Researcher: What kind of surface does this nanobody cover on its target, a Sel1 repeat-containing protein from an unclassified Acidovorax?

Modeller: A stretch of helices and connecting loops, with acidic, polar and hydrophobic side chains mixed together. The structures are all computed, as is every verdict on whether binding rises, falls or holds; nothing here is measured.

Researcher: Numbering runs sequentially along each chain, without an antibody scheme.

The target is: MTPVDAREEQAHEAWDAGDLPRAFQLFRSCAYEGLRSAMMNLGFFYDEGLGTPASKHLAKIWYRKARHAGDFVAANNLAILFRERHAHRSTFHWFRKAALDGDGDAWIELAKCHLKGTGTSLSAARARECLRRAMRSRFITPAGREEAQTLLRVQGVLQSLSYRRS

The starting nanobody is: QVQLVESGGGLVQAGGSLRLSCVVSGSYGPINIMGWYRQAPGKQRELVAAIISSGLTLYVDSVKGRFTISKDNAKKTVYLQMNSLKPEDTADYFCNLVTFGRDRSSVWGQGTQVTVSS

Each variant is built on the baseline, the best design so far, and compared with it. Could p.Leu58Lys, in the nanobody's CDR2, boost binding?

Modeller: The starting design has no reliable pose, so Leu58 has no assignable partners. The lysine likely reduces binding. This variant is also unplaced, which leaves the cause open.

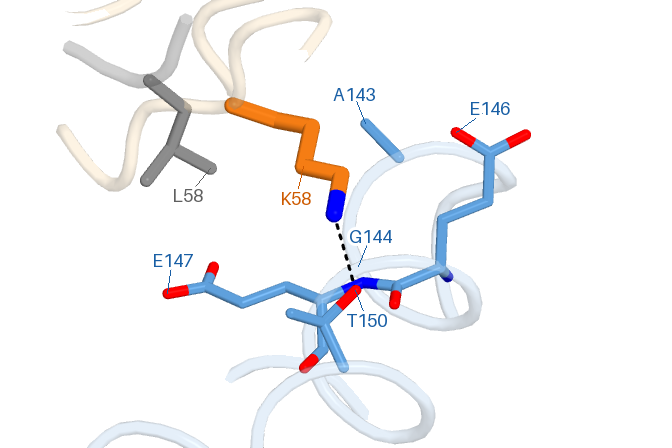
Close-up of p.Leu58Lys near target Ala143, Glu146 and Glu147, with the old side chain gray, the new one orange and target residues blue. The close-ups each come from a single predicted structure, whose polar contacts are dashed; the text follows the consensus of the predictions, so the two can differ.

Researcher: Estimate whether p.Ser27Asn/p.Ser54Val, in CDR1 and CDR2, improves, impairs or maintains binding.

Modeller: Neither serine has known contacts. The pair likely impairs binding and is dropped. The pose stays uncertain, and I cannot divide the effect between the mutations.

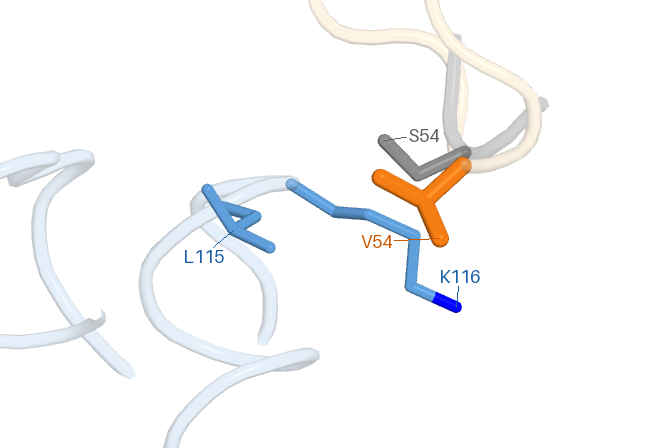
Close-up of p.Ser54Val with target Leu115 and Lys116, the old binder laid onto the new pose.

Researcher: Then evaluate p.Ser27Asn alone, replacing that same CDR1 serine.

Modeller: Predicted affinity decreases, again without a dependable pose. The larger amide is unfavorable by itself, though that does not tell us what the valine contributed.

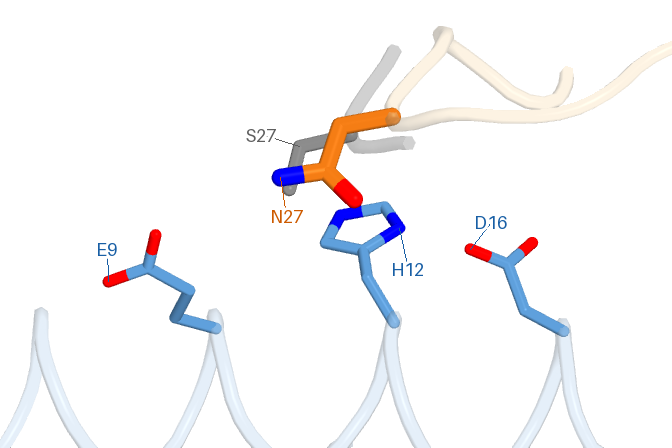
Close-up of p.Ser27Asn with target Glu9, His12 and Asp16.

Researcher: Judge p.Pro30Ser/p.Arg104Glu, in CDR1 and CDR3, where contacts are also unknown. Does binding drop?

Modeller: Yes, it is predicted to drop. One mutation loosens the backbone and the other reverses a charge, but with no settled pose I cannot say which matters.

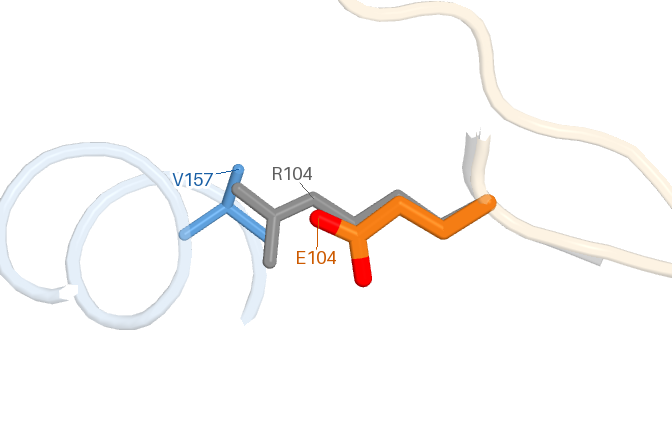
Close-up of p.Arg104Glu with target Val157, the old binder laid onto the new pose.

Researcher: Where does p.Pro30His/p.Leu56Ile stand? It changes that proline and an equally unplaced CDR2 leucine.

Modeller: Behind the baseline in predicted binding, with the pose unresolved. Both variants lacking Pro30 fare worse, so its rigid ring may help, but each carries another mutation.

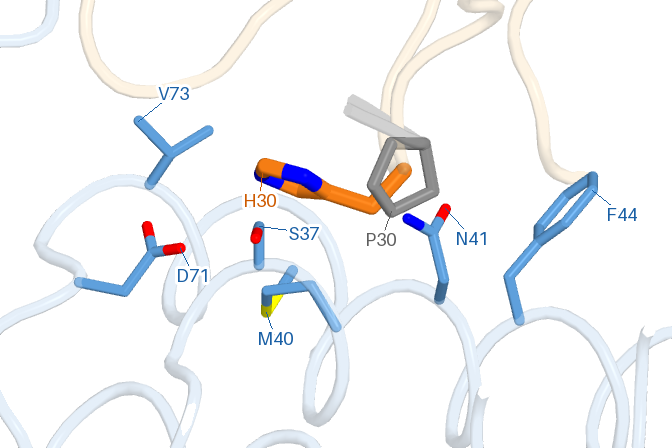
Close-up of p.Pro30His with target Met40, Asn41, Phe44 and Val73.

Researcher: Could p.Gly26Ser boost binding? This CDR1 glycine has no assigned partner.

Modeller: No, it likely reduces binding. No trustworthy pose emerges, so I can only suggest that the loop needs glycine's backbone freedom.

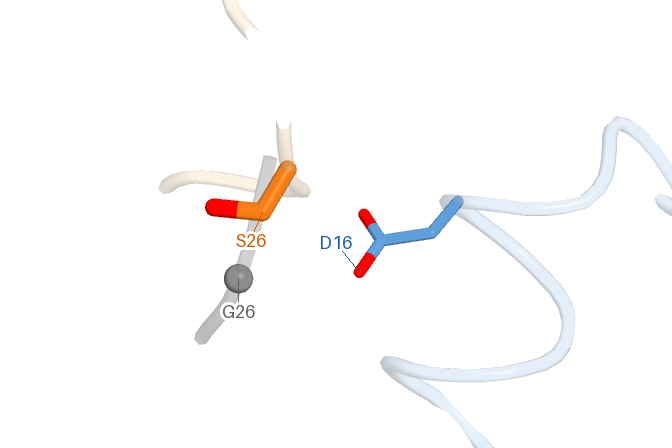
Close-up of p.Gly26Ser with target Asp16.

Researcher: Estimate what p.Asp103Ile does in CDR3, where the aspartate's contacts are unknown.

Modeller: It likely impairs binding. It trades a negative charge for a branched hydrocarbon, but the model is too uncertain to explain the loss.

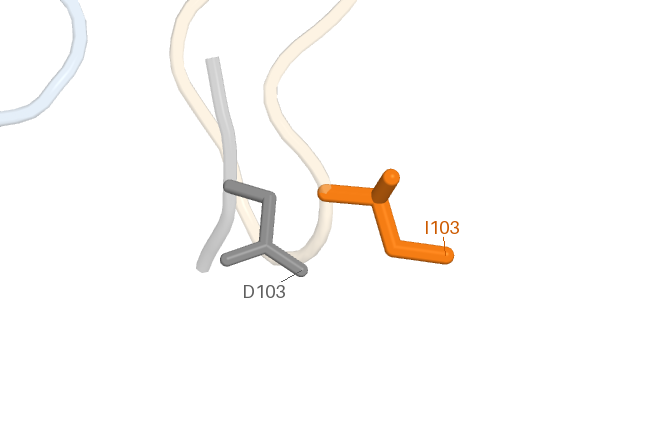
Close-up of p.Asp103Ile, the old binder laid onto the new pose, with no target residue close enough to draw.

Researcher: Evaluate p.Ile31Leu/p.Leu58Ala, in CDR1 and CDR2. Neither original residue has a defined contact.

Modeller: Computed affinity decreases. The binder still finds no convincing placement, and I cannot separate reshaping residue 31 from shortening residue 58.

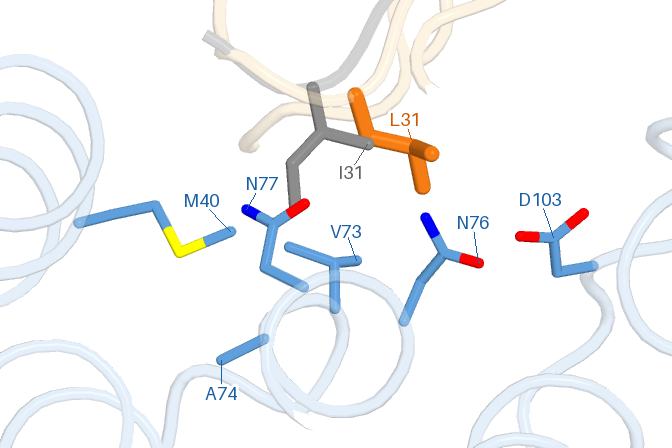
Close-up of p.Ile31Leu with target Met40, Val73, Asn76 and Asn77.

Researcher: Judge p.Ile31Asn, at that same isoleucine. Does binding drop?

Modeller: No, it is predicted to climb, and this becomes the baseline. There is now a credible pose, with Asn31 resting against target Val73. Asparagine is similar in size to isoleucine but can form hydrogen bonds, which may suit a patch that also holds target Asn76 and Asn77.

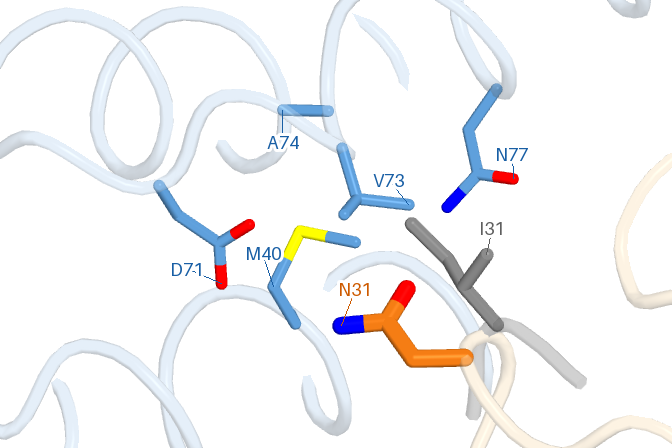
Close-up of p.Ile31Asn with target Asp71, Val73 and Asn77.

Researcher: Where does p.Gly26Asn stand against this baseline?

Modeller: The backbone of Gly26 hydrogen-bonds to target Asp16. The variant is predicted to fall far behind, and the pose is no longer reliable. A side chain here may crowd the target or bend the loop away from that bond.

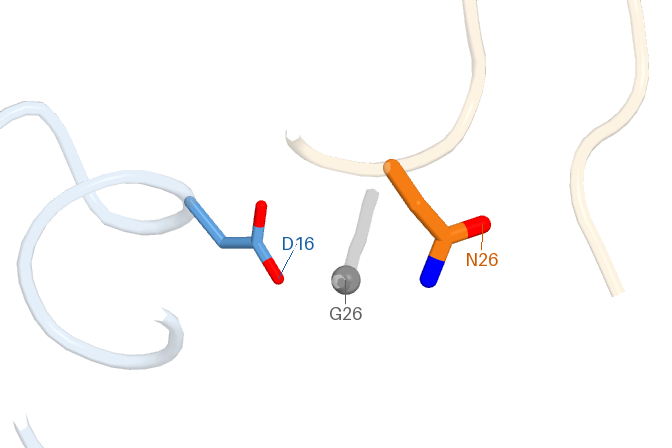
Close-up of p.Gly26Asn with target Asp16.

Researcher: Could p.Leu58Gly boost binding?

Modeller: Leu58 lies against target Ala143 and Glu147. Replacing it likely reduces binding, and the pose becomes uncertain. Glycine leaves nothing to cover the alanine or the glutamate's hydrocarbon stem, which probably explains the loss.

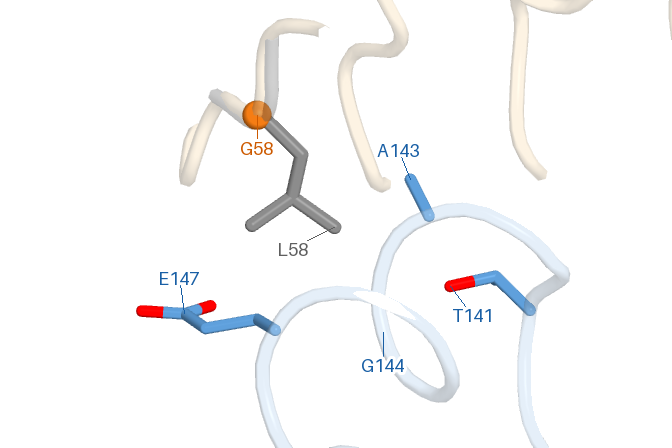
Close-up of p.Leu58Gly with target Ala143 and Glu147, the variant laid onto the earlier design's pose.

Researcher: Estimate the effect of p.Gly26Arg, which puts a positive charge on the residue bonded to target Asp16.

Modeller: It likely impairs binding severely, leaving no dependable pose. Serine, asparagine and arginine all fare worse than glycine, so the requirement is probably backbone shape or space, which an opposite charge cannot supply.

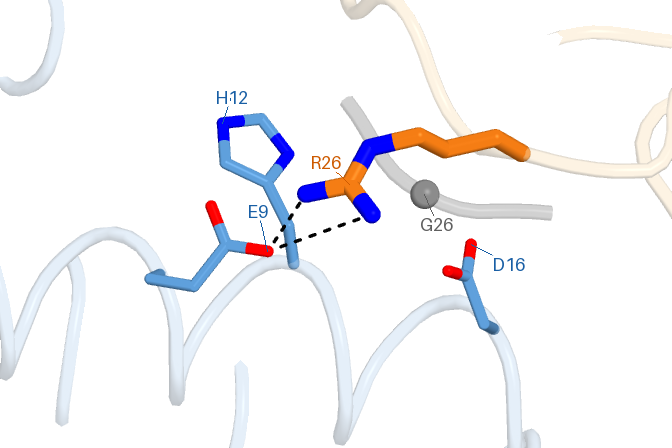
Close-up of p.Gly26Arg with target Glu9, His12 and Asp16.

Researcher: Evaluate p.Ile52Leu/p.Val98Asn, in CDR2 and CDR3.

Modeller: Neither Ile52 nor Val98 touches the target consistently. Predicted affinity increases greatly, and both mutations are carried forward. Leu52 sits against target Asp105 and Gly144, and Asn98 against target Thr141. The binder's framework Asn73 gains a hydrogen bond to target Glu48, while its Pro30 leaves target Met40. Leucine branches farther from the backbone and may reach the surface more easily, but neither mutation can be credited alone.

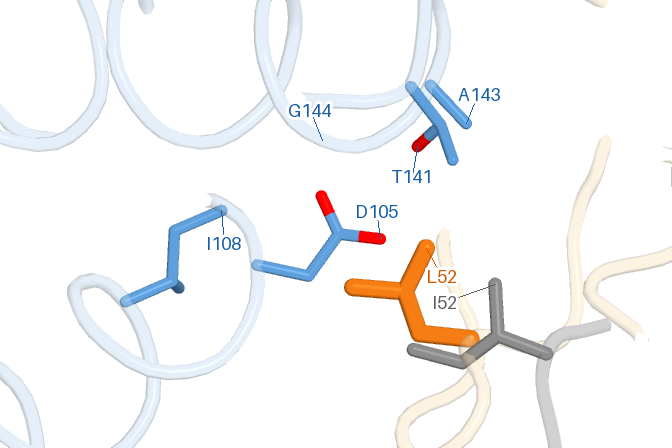
Close-up of p.Ile52Leu with target Asp105, Thr141 and Gly144.

Researcher: Judge p.Ser53Gly/p.Gly55Lys, both in CDR2. Does binding drop?

Modeller: Ser53 makes a backbone hydrogen bond to target Asn76, and Gly55 grazes target Arg83. Yes, predicted binding drops steeply, so the baseline stays. Gly53 has no lasting contact. Lys55 packs against target Glu84 and forms a salt bridge with it, but also approaches the like charge of target Lys56.

The binder's Ser54 loses target Arg83 and Phe95, and its Leu52 loses target Asp105. In exchange, Ser54 hydrogen-bonds to target Glu48 and binder Pro30 regains target Met40. The loop seems to shift, at a cost the new contacts do not repay, and either mutation could be responsible.

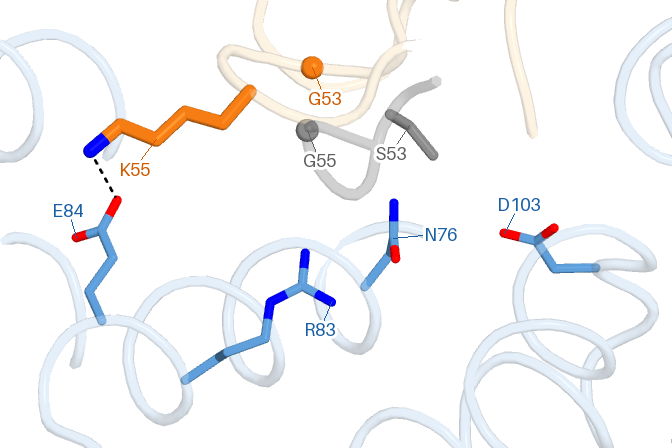
Close-up of p.Ser53Gly/p.Gly55Lys with target Asn76, Arg83 and Glu84.

Researcher: Where does p.Gly101Ser, in CDR3, stand?

Modeller: Gly101 only brushes target Phe139. The variant is predicted to rank ahead and becomes the baseline. Ser101 itself just grazes target Phe72, but binder Arg104 gains a hydrogen bond to the backbone of target Arg138. Binder Arg102 also nears target Arg36, a potential repulsion. The benefit may therefore be indirect, with serine favoring a different loop shape.

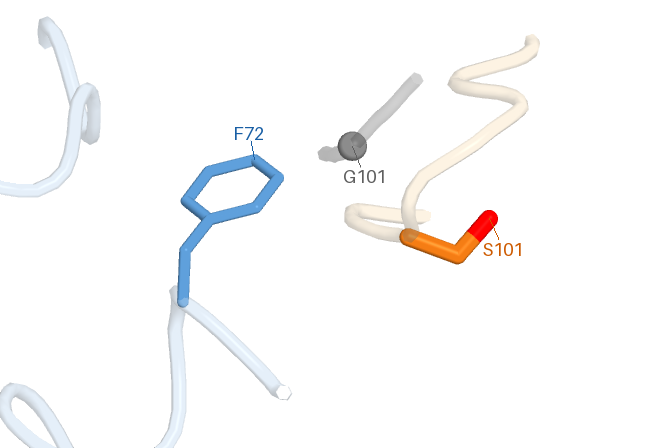
Close-up of p.Gly101Ser with target Phe72.

Researcher: Could p.Ile33Val, in CDR1, boost binding?

Modeller: Ile33 packs against target Thr141. Yes, valine likely boosts binding, and it is kept. It touches the same threonine, so the contacts do not explain the gain. A side chain one carbon smaller may simply fit more comfortably.

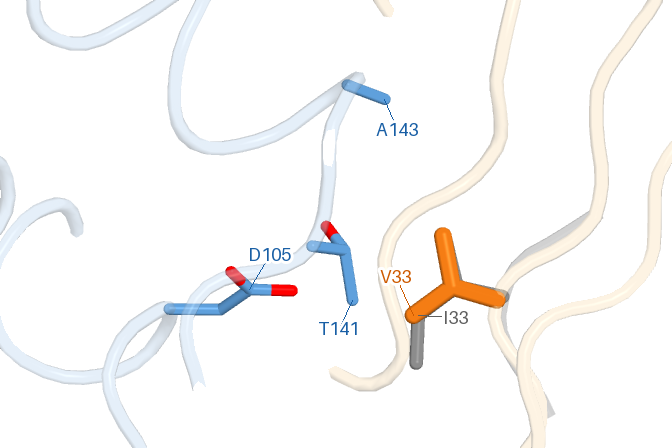
Close-up of p.Ile33Val with target Asp105, Thr141 and Ala143.

Researcher: Estimate whether p.Leu58Met improves, impairs or maintains binding.

Modeller: Leu58 still covers target Ala143 and Glu147. Methionine likely impairs binding and is not kept. It retains both partners and reaches target Glu146, but binder Asn73 loses its hydrogen bond to target Glu48. With lysine and glycine also unfavorable, I infer that leucine's compact, branched shape seats the binder better.

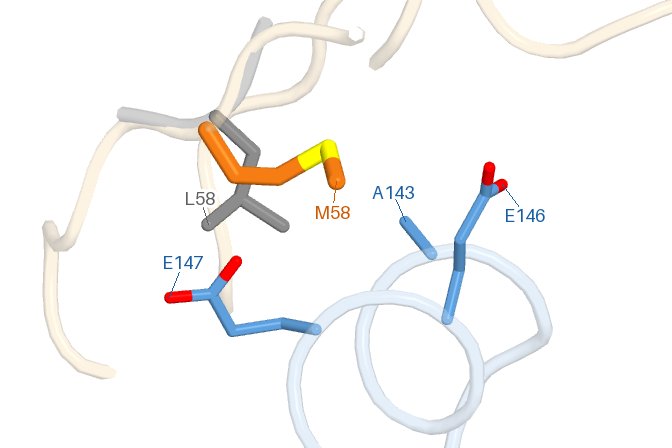
Close-up of p.Leu58Met with target Ala143, Glu146 and Glu147.

Researcher: Evaluate p.Gly29Leu/p.Val33Glu, both in CDR1.

Modeller: Gly29 lightly touches target Asn41 and Phe44, and Val33 rests on target Thr141. Computed affinity decreases sharply. Leu29 only skims Asn41. Glu33 keeps the threonine contact but brings a negative charge close to target Asp105, and binder Asn31 loses target Val73. Repulsion is a plausible cause, although the added bulk at position 29 could contribute too.

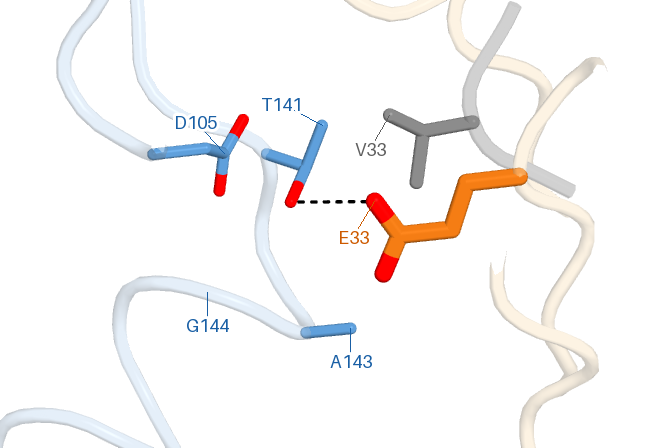
Close-up of p.Val33Glu with target Asp105, Thr141 and Ala143.

Researcher: Which design is best overall?

Modeller: The one carrying p.Ile31Asn/p.Ile33Val/p.Ile52Leu/p.Val98Asn/p.Gly101Ser. Its predicted binding is far better than the start's, and its interface is modelled with confidence.

Its sequence is: QVQLVESGGGLVQAGGSLRLSCVVSGSYGPNNVMGWYRQAPGKQRELVAAILSSGLTLYVDSVKGRFTISKDNAKKTVYLQMNSLKPEDTADYFCNLNTFSRDRSSVWGQGTQVTVSS

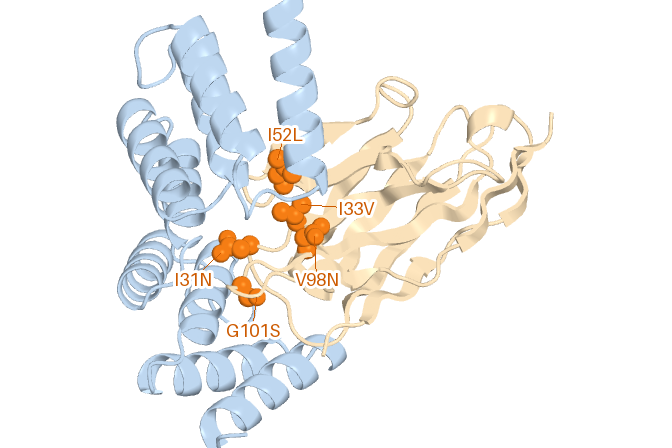
The whole final complex, with the target pale blue, the binder pale orange and side chains that differ from the start as orange spheres.

Researcher: What does this target want from a binder?

Modeller: In CDR1, the predictions favor glycine at 26, its backbone bonded to target Asp16, and asparagine at 31, which in the final model touches target Val73 and hydrogen-bonds to target Asn77. They favor a small hydrophobic residue at 33, against target Thr141. Binder Tyr28 covers target Trp15, and Pro30 meets target Phe44.

In CDR2, they favor leucines at 52 and 58 around target Ala143, though Leu52 is only assessed together with Asn98. Between them, the backbone of Ser53 bonds to target Asn76, while Ser54 bonds to target Arg83 and Glu109.

In CDR3, serine is preferred to glycine at 101, and Phe100 spans target Phe72, Val73, Asp105 and Thr141. The framework takes part as well, with binder Asn73 bonding to target Glu48 and binder Lys76 forming a salt bridge with target Asp16. Those framework residues, Tyr28 and Phe100 are never varied, so their roles rest on the model alone.

The predictions argue against adding a side chain at 26 or replacing Leu58. More tentatively, since the mutations come in pairs, they discourage negative charge near target Asp105 and remodelling the turn from 53 to 55. They favor close-fitting side chains that preserve the existing hydrogen bonds over longer ones that gain a contact while disturbing others.